# Side-chain substitutions in a nanobody against a flavodoxin-like protein

The target is a flavodoxin-like domain-containing protein from Thermoprotei.

Target sequence: MPKLKKIILVTATHHPYHNLWSKLAEEIASKHNVELEVKHEDYVFLIEHGDTDEYGMAWVPQILAEFDDGTIKVLLSQLPLNEALQPDAEKAIEIMTEKIKKYEGKS

Starting nanobody, numbered sequentially: EVQLVESGGGLVQPGGSLTLSCAASGFTISDLIMAWYRQAPGKKRELVAFILSSGKAYYMDSVKGRFTISRDNAKNSVYLQMNSLRAEDTAVYYCAAYQSFGTLLSWGQGTLVTVSS

The two are predicted to dock like this:
């Protein structure tokens, strides 16, 4: 059964939400007791492993999970919003947690 | 009105070279990611190469080593130098502009490149 090995954040330090994405990545990595790897503007990595638009272009930031079987899955590629149209950090953590549960135990 | 206008397409023999240009008007490209796409008959539009506002360039495997993307912010233009052309490079080539961090803003109208003996 694959187990979470590390969290990967691909980001840009000048992105308006860079600090929030960094905090979310740190929180999910800490919650699961795994390391956090940070990549800066690694669009090639995201074209291969991340979410892309319908034409194949990737965007930053994204948070991904690497599992011990070598698979890499997207945990978060867009910030969820609350009813006031502001980023919802608690929901972001819930989304990533549920995706990790879904991916663990799959072969 | 914002526009991207491609030019420089044409008929070329296999092994030949061609330079495409994309001129932007109505907006400034200096802070944008600029990209080239292509669409062959009966196929979906595919990413070819892109260049960050910093000037860092990226290439899909099918064109790596043969194509070079560049930008000239003073002329508000992007270029695609295509070398060692093959029949499978035949397509309509499109310029695209993206906001920093990867949000699509605009497409050009396309320019046809035909590689044929």
């Amino acid at each position: 059964m694959p187990k979470l090995k590390k969290i990967i954040l691909v980001t840009a330090t000048h992105h308006p939400y860079h600090n929030l994405w960094s905090k979310l990545a740190e929180e999910i990595a800490s919650k699961h007791n795994v390391e956090l790897e940070v990549k800066h503007e690694d669009y090639v990595f995201l074209i291969e492993h991340g979410d892309t638009d319908e034409y194949g272009m990737a965007w930053v930031p994204q948070i991904l999970a690497e599992f011990d079987d070598g698979t890499i899955k997207v945990l978060l590629s867009q910030l969820p919003l609350n009813e006031a149209l502001q980023p919802d950090a608690e929901k972001a953590i819930e989304i990533m947690t549920e995706k990790i549960k879904k991916y663990e135990g799959k072969s | 009105e914002v526009q991207l206008v491609e030019s420089g397409g044409g008929l070329v023999q296999p092994g030949g070279s061609l330079t495409l240009s994309c001129a932007a008007s109505g907006f400034t490209i200096s802070d944008l990611i600029m990209a080239w796409y292509r669409q062959a008959p009966g196929k979906k539009r595919e990413l070819v190469a892109f260049i960050l506002s910093s000037g860092k360039a990226y290439y899909m495997d099918s064109v790596k080593g043969r194509f070079t993307i560049s930008r000239d912010n003073a002329k508000n233009s992007v270029y695609l130098q295509m070398n060692s052309l093959r029949a499978e490079d035949t397509a309509v080539y499109y310029c695209a502009a993206y906001q920093s961090f990867g949000t699509l803003l605009s497409w050009g109208q396309g320019t046809l490149v035909t590689v044929s003996s």

All structures and binding outcomes here come from computational prediction, not measurement.

## 1. F101M

F101M seems to diminish predicted affinity. In the binder's CDR3 loop, F101 rests against target A12, H14, H15, P16 and V60, and forms a backbone-to-backbone hydrogen bond with V60. Methionine keeps only H15 and P16, suggesting that a flexible chain fills this site less well than a flat ring.

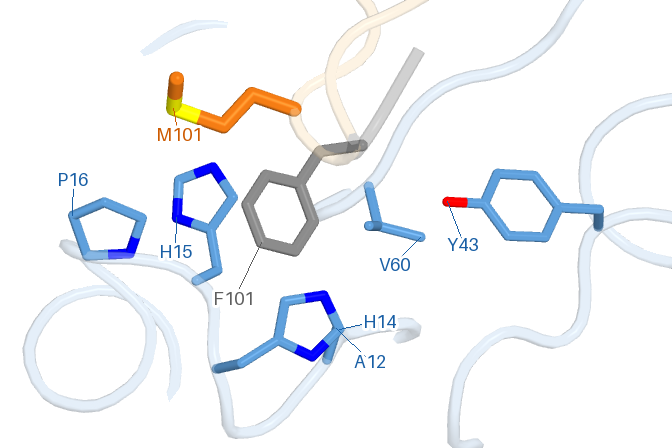
F101M near target A12, H14, H15, P16, Y43 and V60, with the old side chain gray, the new one orange and target residues blue. Here and below, any dashes link polar atoms that lie close in one sampled model; the text follows the consensus of the predictions, so the two can differ.

## 2. F101W+L104V

Bottom line on F101W+L104V: poorer predicted binding. Tryptophan reaches target H14, H15 and P16 but loses A12 and V60, hydrogen bond included. Farther along CDR3, the shorter valine gives up leucine's contact with target Y55. Either loss could be responsible.

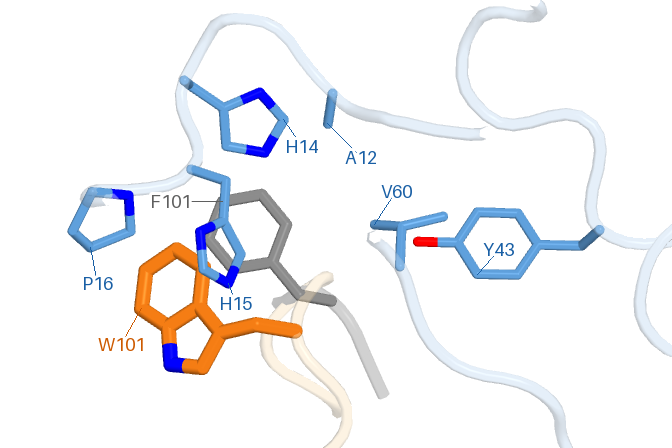
F101W beside target A12, H14, H15, P16, Y43 and V60.

## 3. F101V

The binder receives F101V, and the predicted outcome is a decline in binding. Valine touches only target H15 and V60, without the backbone hydrogen bond. It is probably too small to span the surface that phenylalanine covers.

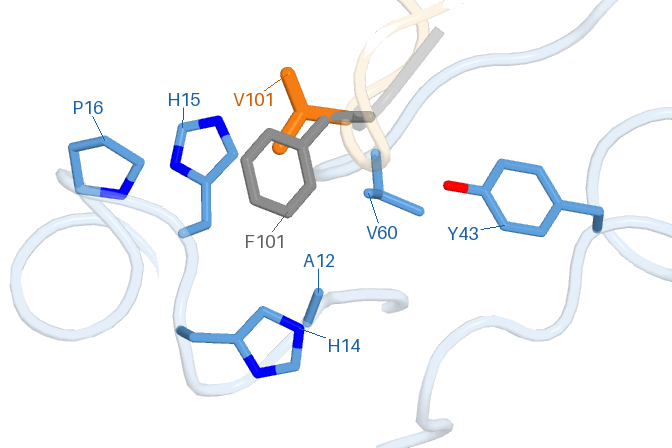
F101V beside target A12, H14, H15, P16, Y43 and V60.

## 4. D31N

D31N seems to leave predicted affinity intact. Neither residue at this CDR1 position makes a lasting target contact, which may be why removing the charge matters little. The substitution is not kept.

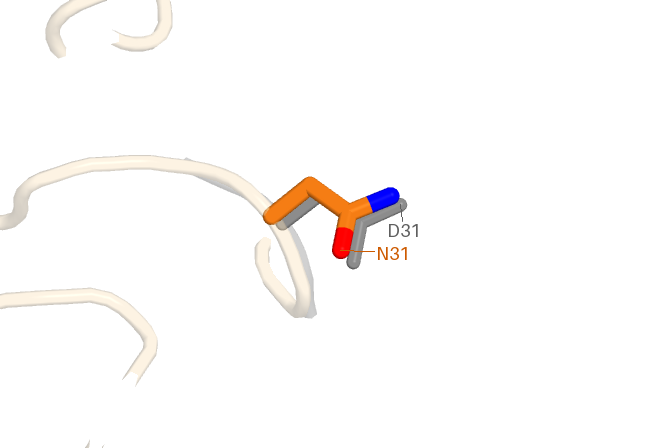
D31N, with no target residue close enough to draw.

## 5. F50H+Y98P

Bottom line on F50H+Y98P: much poorer predicted binding. F50 in CDR2 normally lies against target Y43, I47 and M57, while Y98 in CDR3 touches M57 and hydrogen-bonds to target D53. The variant cannot be placed reliably on the target. Histidine's polarity may suit the hydrophobic patch poorly, or proline may distort the base of CDR3.

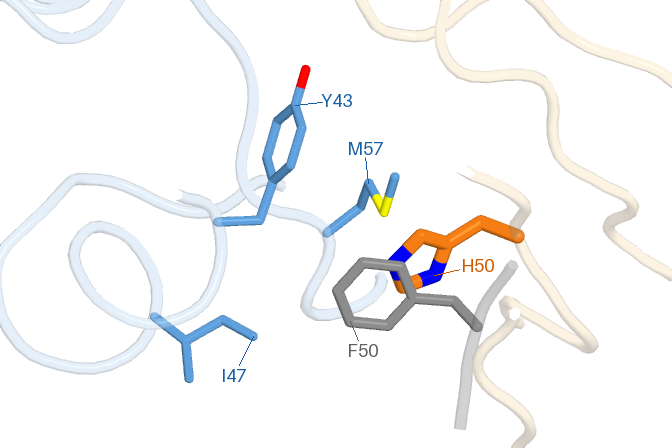
F50H with target Y43, I47 and M57.

## 6. L32N+S100A

With L32N+S100A, the computed outcome for binding is essentially no change. Neither position, in CDR1 and CDR3 respectively, engages the target steadily before or after. The starting nanobody remains the best design so far.

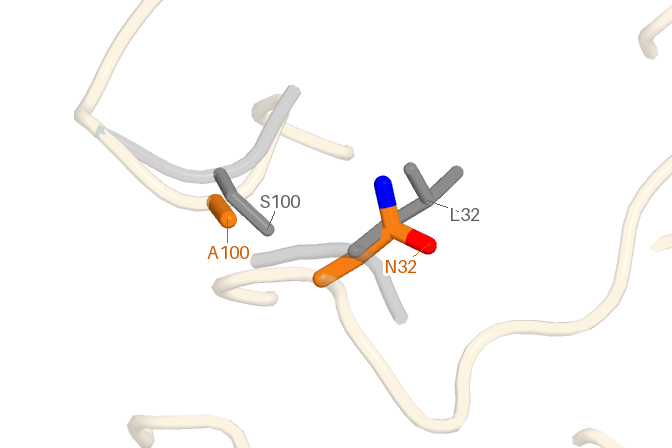
L32N+S100A, with no target residue near enough to show.

## 7. F101Y+G102Y

F101Y+G102Y appears to weaken modelled binding. Y101 keeps target H14, H15 and P16 and adds a hydrogen bond to the H14 backbone, but loses A12 and both interactions with V60. G102 only grazes target A58 and W59, whereas Y102 lies against target D53 and W59. The new contacts apparently fail to compensate for what is lost.

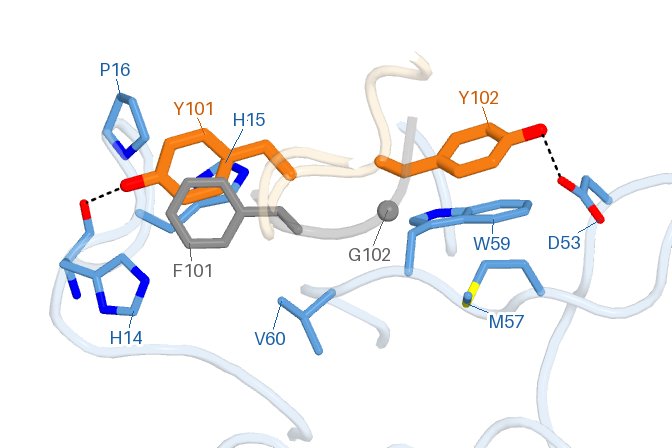
F101Y+G102Y among target H14, H15, P16, D53, M57, W59 and V60.

## 8. Y98M+F101M

The verdict on Y98M+F101M: much poorer predicted binding. Two binder rings disappear, one contacting target D53 and M57, the other the site around target H15 and V60. No dependable binding arrangement emerges. The decline is larger than with F101M alone, hinting that the ring at binder position 98 also matters.

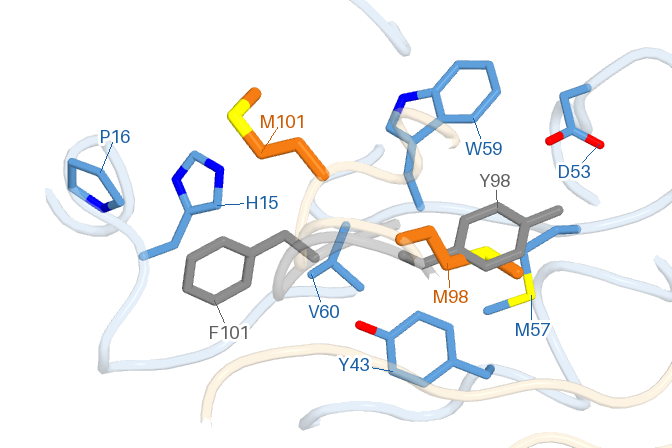
Y98M+F101M among target H15, P16, Y43, D53, M57, W59 and V60.

## 9. Q99D+S100P

The binder receives Q99D+S100P, and the predicted outcome is improved binding. Neither original CDR3 residue holds a steady target contact, nor does D99, but the P100 backbone now hydrogen-bonds to target Y43. Meanwhile, binder Y98 loses its hydrogen bond to target D53.

Proline restricts backbone motion and may hold the loop in a useful shape, although its effect cannot be separated from that of D99. Both substitutions are carried forward.

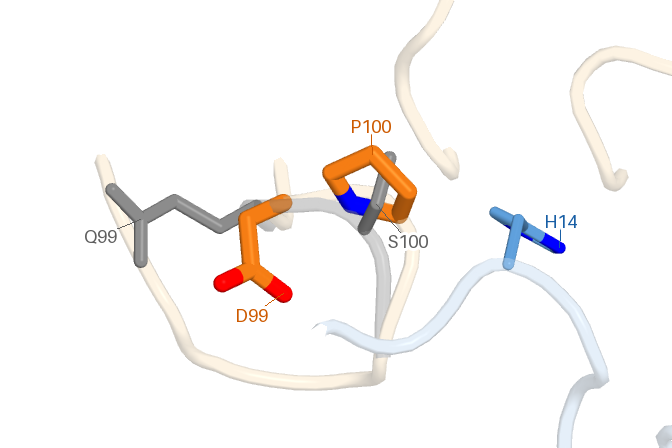
Q99D+S100P with target H14.

## 10. L52F+G102Y

L52F+G102Y seems to diminish predicted affinity sharply relative to the new best design so far. L52 in CDR2 sits against target Y43, and G102 brushes target Y43, M57, A58 and W59. Larger rings could crowd these surfaces, but the variant's placement is too uncertain to tell.

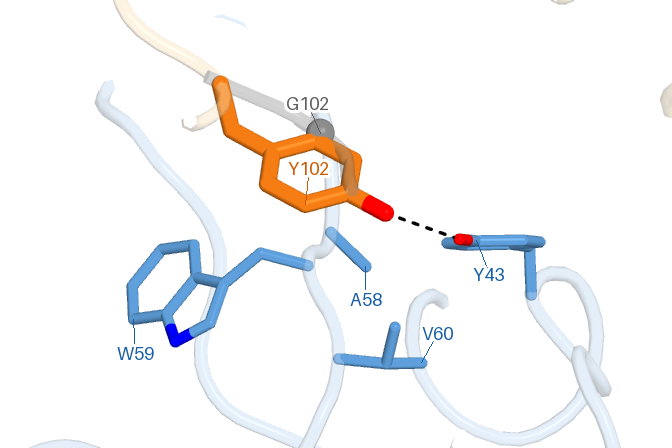
G102Y beside target Y43, A58, W59 and V60.

## 11. A57T+G102K

Bottom line on A57T+G102K: far poorer computed binding. A57 in CDR2 has no stable target contact, while G102 lies close to the target surface. Lysine may be hard to accommodate there, but without a reliable complex neither substitution can be singled out.

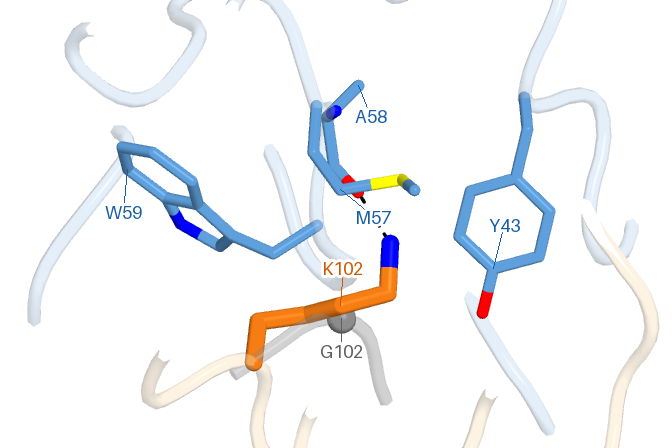
G102K beside target Y43, M57, A58 and W59.

## 12. F50M+F101I

With F50M+F101I, the expected outcome for binding is a steep decline. M50 retains target Y43 and M57 but loses I47. I101 preserves the backbone hydrogen bond with target V60, yet packs against only H15. Binder L104 also leaves target Y55. The V60 hydrogen bond thus seems insufficient when the surrounding packing thins.

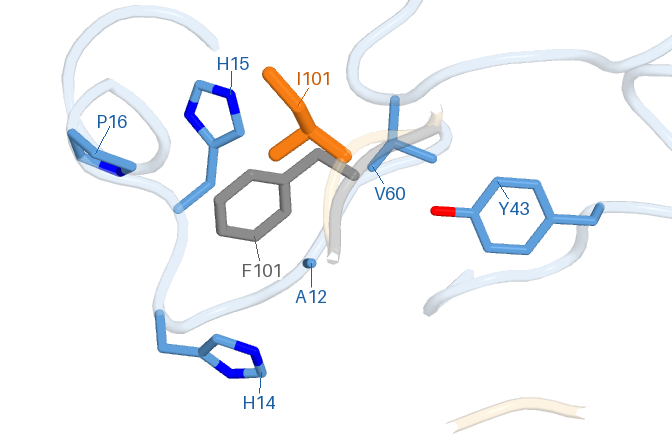
F101I beside target A12, H14, H15, P16, Y43 and V60.

## 13. F101Y+G102Y

F101Y+G102Y, now on top of Q99D+S100P, appears to reduce predicted affinity greatly. This time the pair yields no trustworthy complex, so its contacts are unknown. A loop stiffened by proline may be less able to make room for the added bulk.

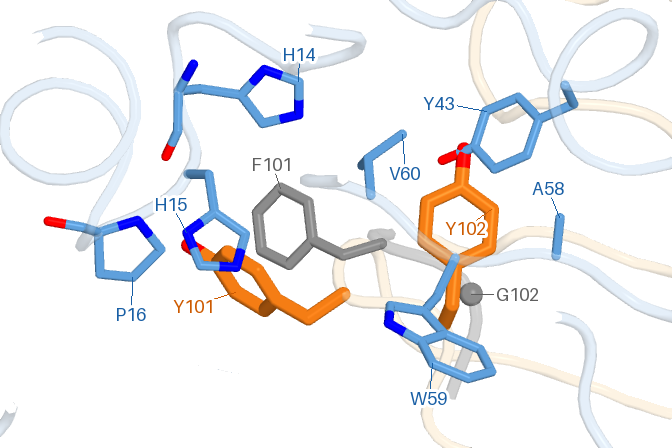
F101Y+G102Y laid onto the earlier design's pose, with target H14, H15, P16, Y43, A58, W59 and V60.

## 14. F101W

The verdict on F101W: improved predicted binding. Tryptophan gives up target A12 but retains H14, H15, P16 and V60, including the backbone hydrogen bond. Its broader ring may cover this site more fully, and it joins the best design so far.

In variant 2, tryptophan comes with L104V, lacks Q99D+S100P and loses target V60. Either sequence difference could explain the opposite outcome, so one unfavorable combination need not rule out a substitution.

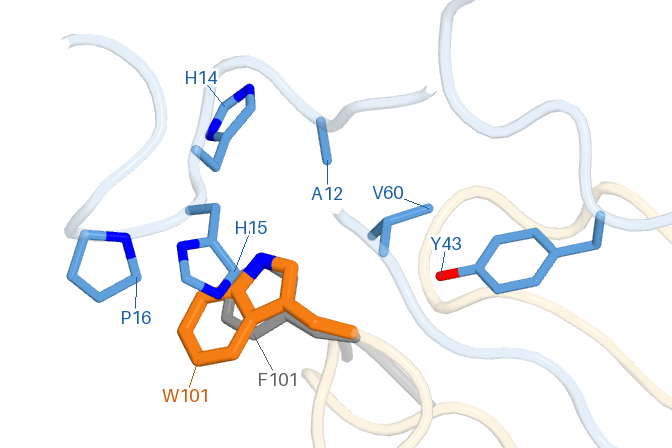
F101W beside target A12, H14, H15, P16, Y43 and V60.

## 15. I33F

The binder receives I33F, and the modelled outcome is a decline in binding. I33 in CDR1 contacts target Y43. Phenylalanine keeps that contact and adds target M57, while binder P100 regains a hydrogen bond to Y43 that has lapsed in the best design so far. These gains do not explain the decline, and isoleucine stays.

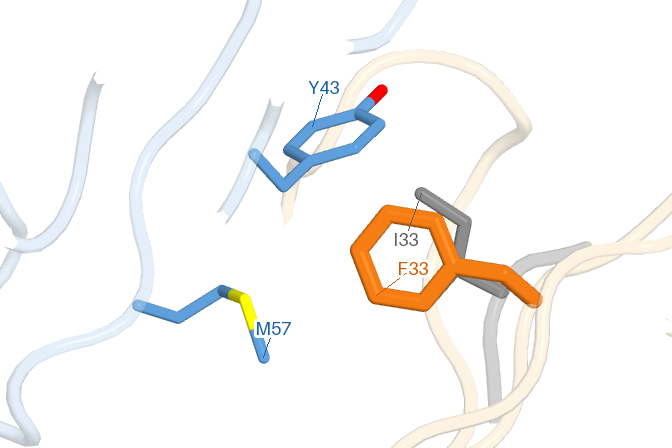
I33F with target Y43 and M57.

## 16. P100I+G102M

P100I+G102M seems to diminish computed affinity severely. Beforehand, both residues lightly touch target Y43, and G102 also skims target M57, A58 and W59. Afterward, the binder has no reliable placement. Proline and glycine have unusual backbone preferences, so replacing them may disrupt the shape of CDR3.

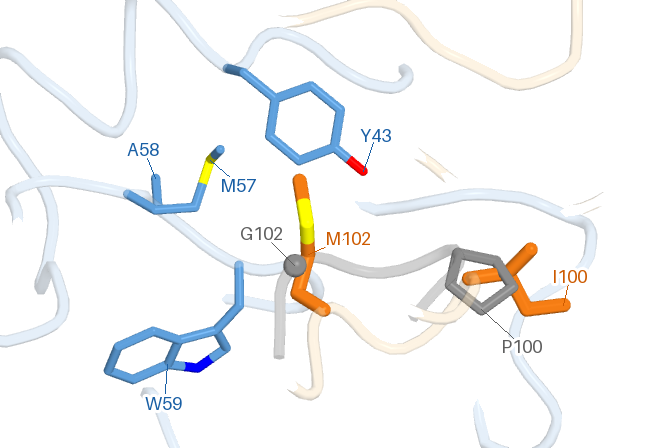
P100I+G102M near target Y43, M57, A58 and W59.

## 17. Y58N+Y98F

Bottom line on Y58N+Y98F: improved predicted binding. In CDR2, N58 stays against target V44 but lacks tyrosine's hydrogen bond to the target E41 backbone. F98 keeps target M57 and sheds a hydroxyl that no longer bonds to D53. Elsewhere, binder P100 recovers its hydrogen bond to target Y43, while binder L52 and L104 lose contact with target E41 and Y55, respectively.

Removing an unpaired hydroxyl could lower the cost of burying the ring, but neither substitution is tested alone. Both are kept.

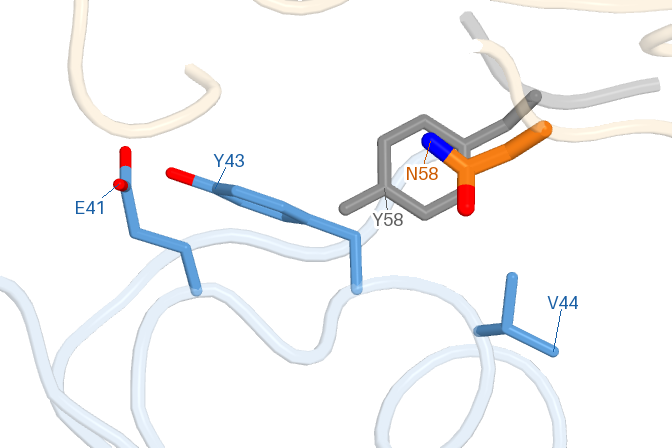
Y58N with target E41, Y43 and V44.

## What this target wants from a binder

The best design overall carries Y58N+Y98F+Q99D+S100P+F101W. It is predicted to bind far better than the starting nanobody, through a confidently modelled interface.

Final sequence: EVQLVESGGGLVQPGGSLTLSCAASGFTISDLIMAWYRQAPGKKRELVAFILSSGKANYMDSVKGRFTISRDNAKNSVYLQMNSLRAEDTAVYYCAAFDPWGTLLSWGQGTLVTVSS

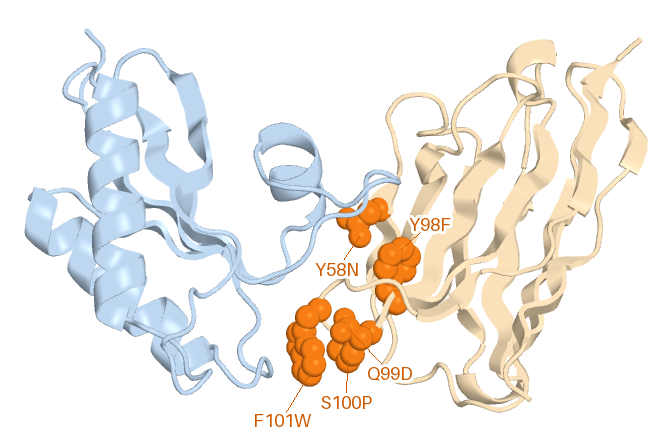
The final complex, with the target pale blue, the binder pale orange and side chains that differ from the start as orange spheres.

The predictions favor a large aromatic side chain at binder position 101. In the final complex, tryptophan covers target H14, H15, P16 and V60, hydrogen-bonds to H14, and pairs its backbone with that of V60. Around it, they favor D99 with P100, whose backbone bonds to target Y43, and glycine at 102.

The rest of the modelled interface is largely hydrophobic packing. Binder I33, F50 and L52 meet target Y43, with F50 also reaching target I47. Binder L47, F50 and F98 surround target M57. Aromatic rings appear preferable at 50 and 98, although both positions change only in paired substitutions. Framework residues Y37, R45 and W107 lie against target Y55, and binder N58 touches target V44. Hydrogen bonds to target E41 and D53 appear dispensable.

The predictions argue against methionine or small branched side chains at binder position 101, and against phenylalanine at 33. They also disfavor every variant with a bulky residue at 102, though each carries a second substitution. Overall, they favor preserving the aromatic packing and the fit of CDR3 over simply adding contacts.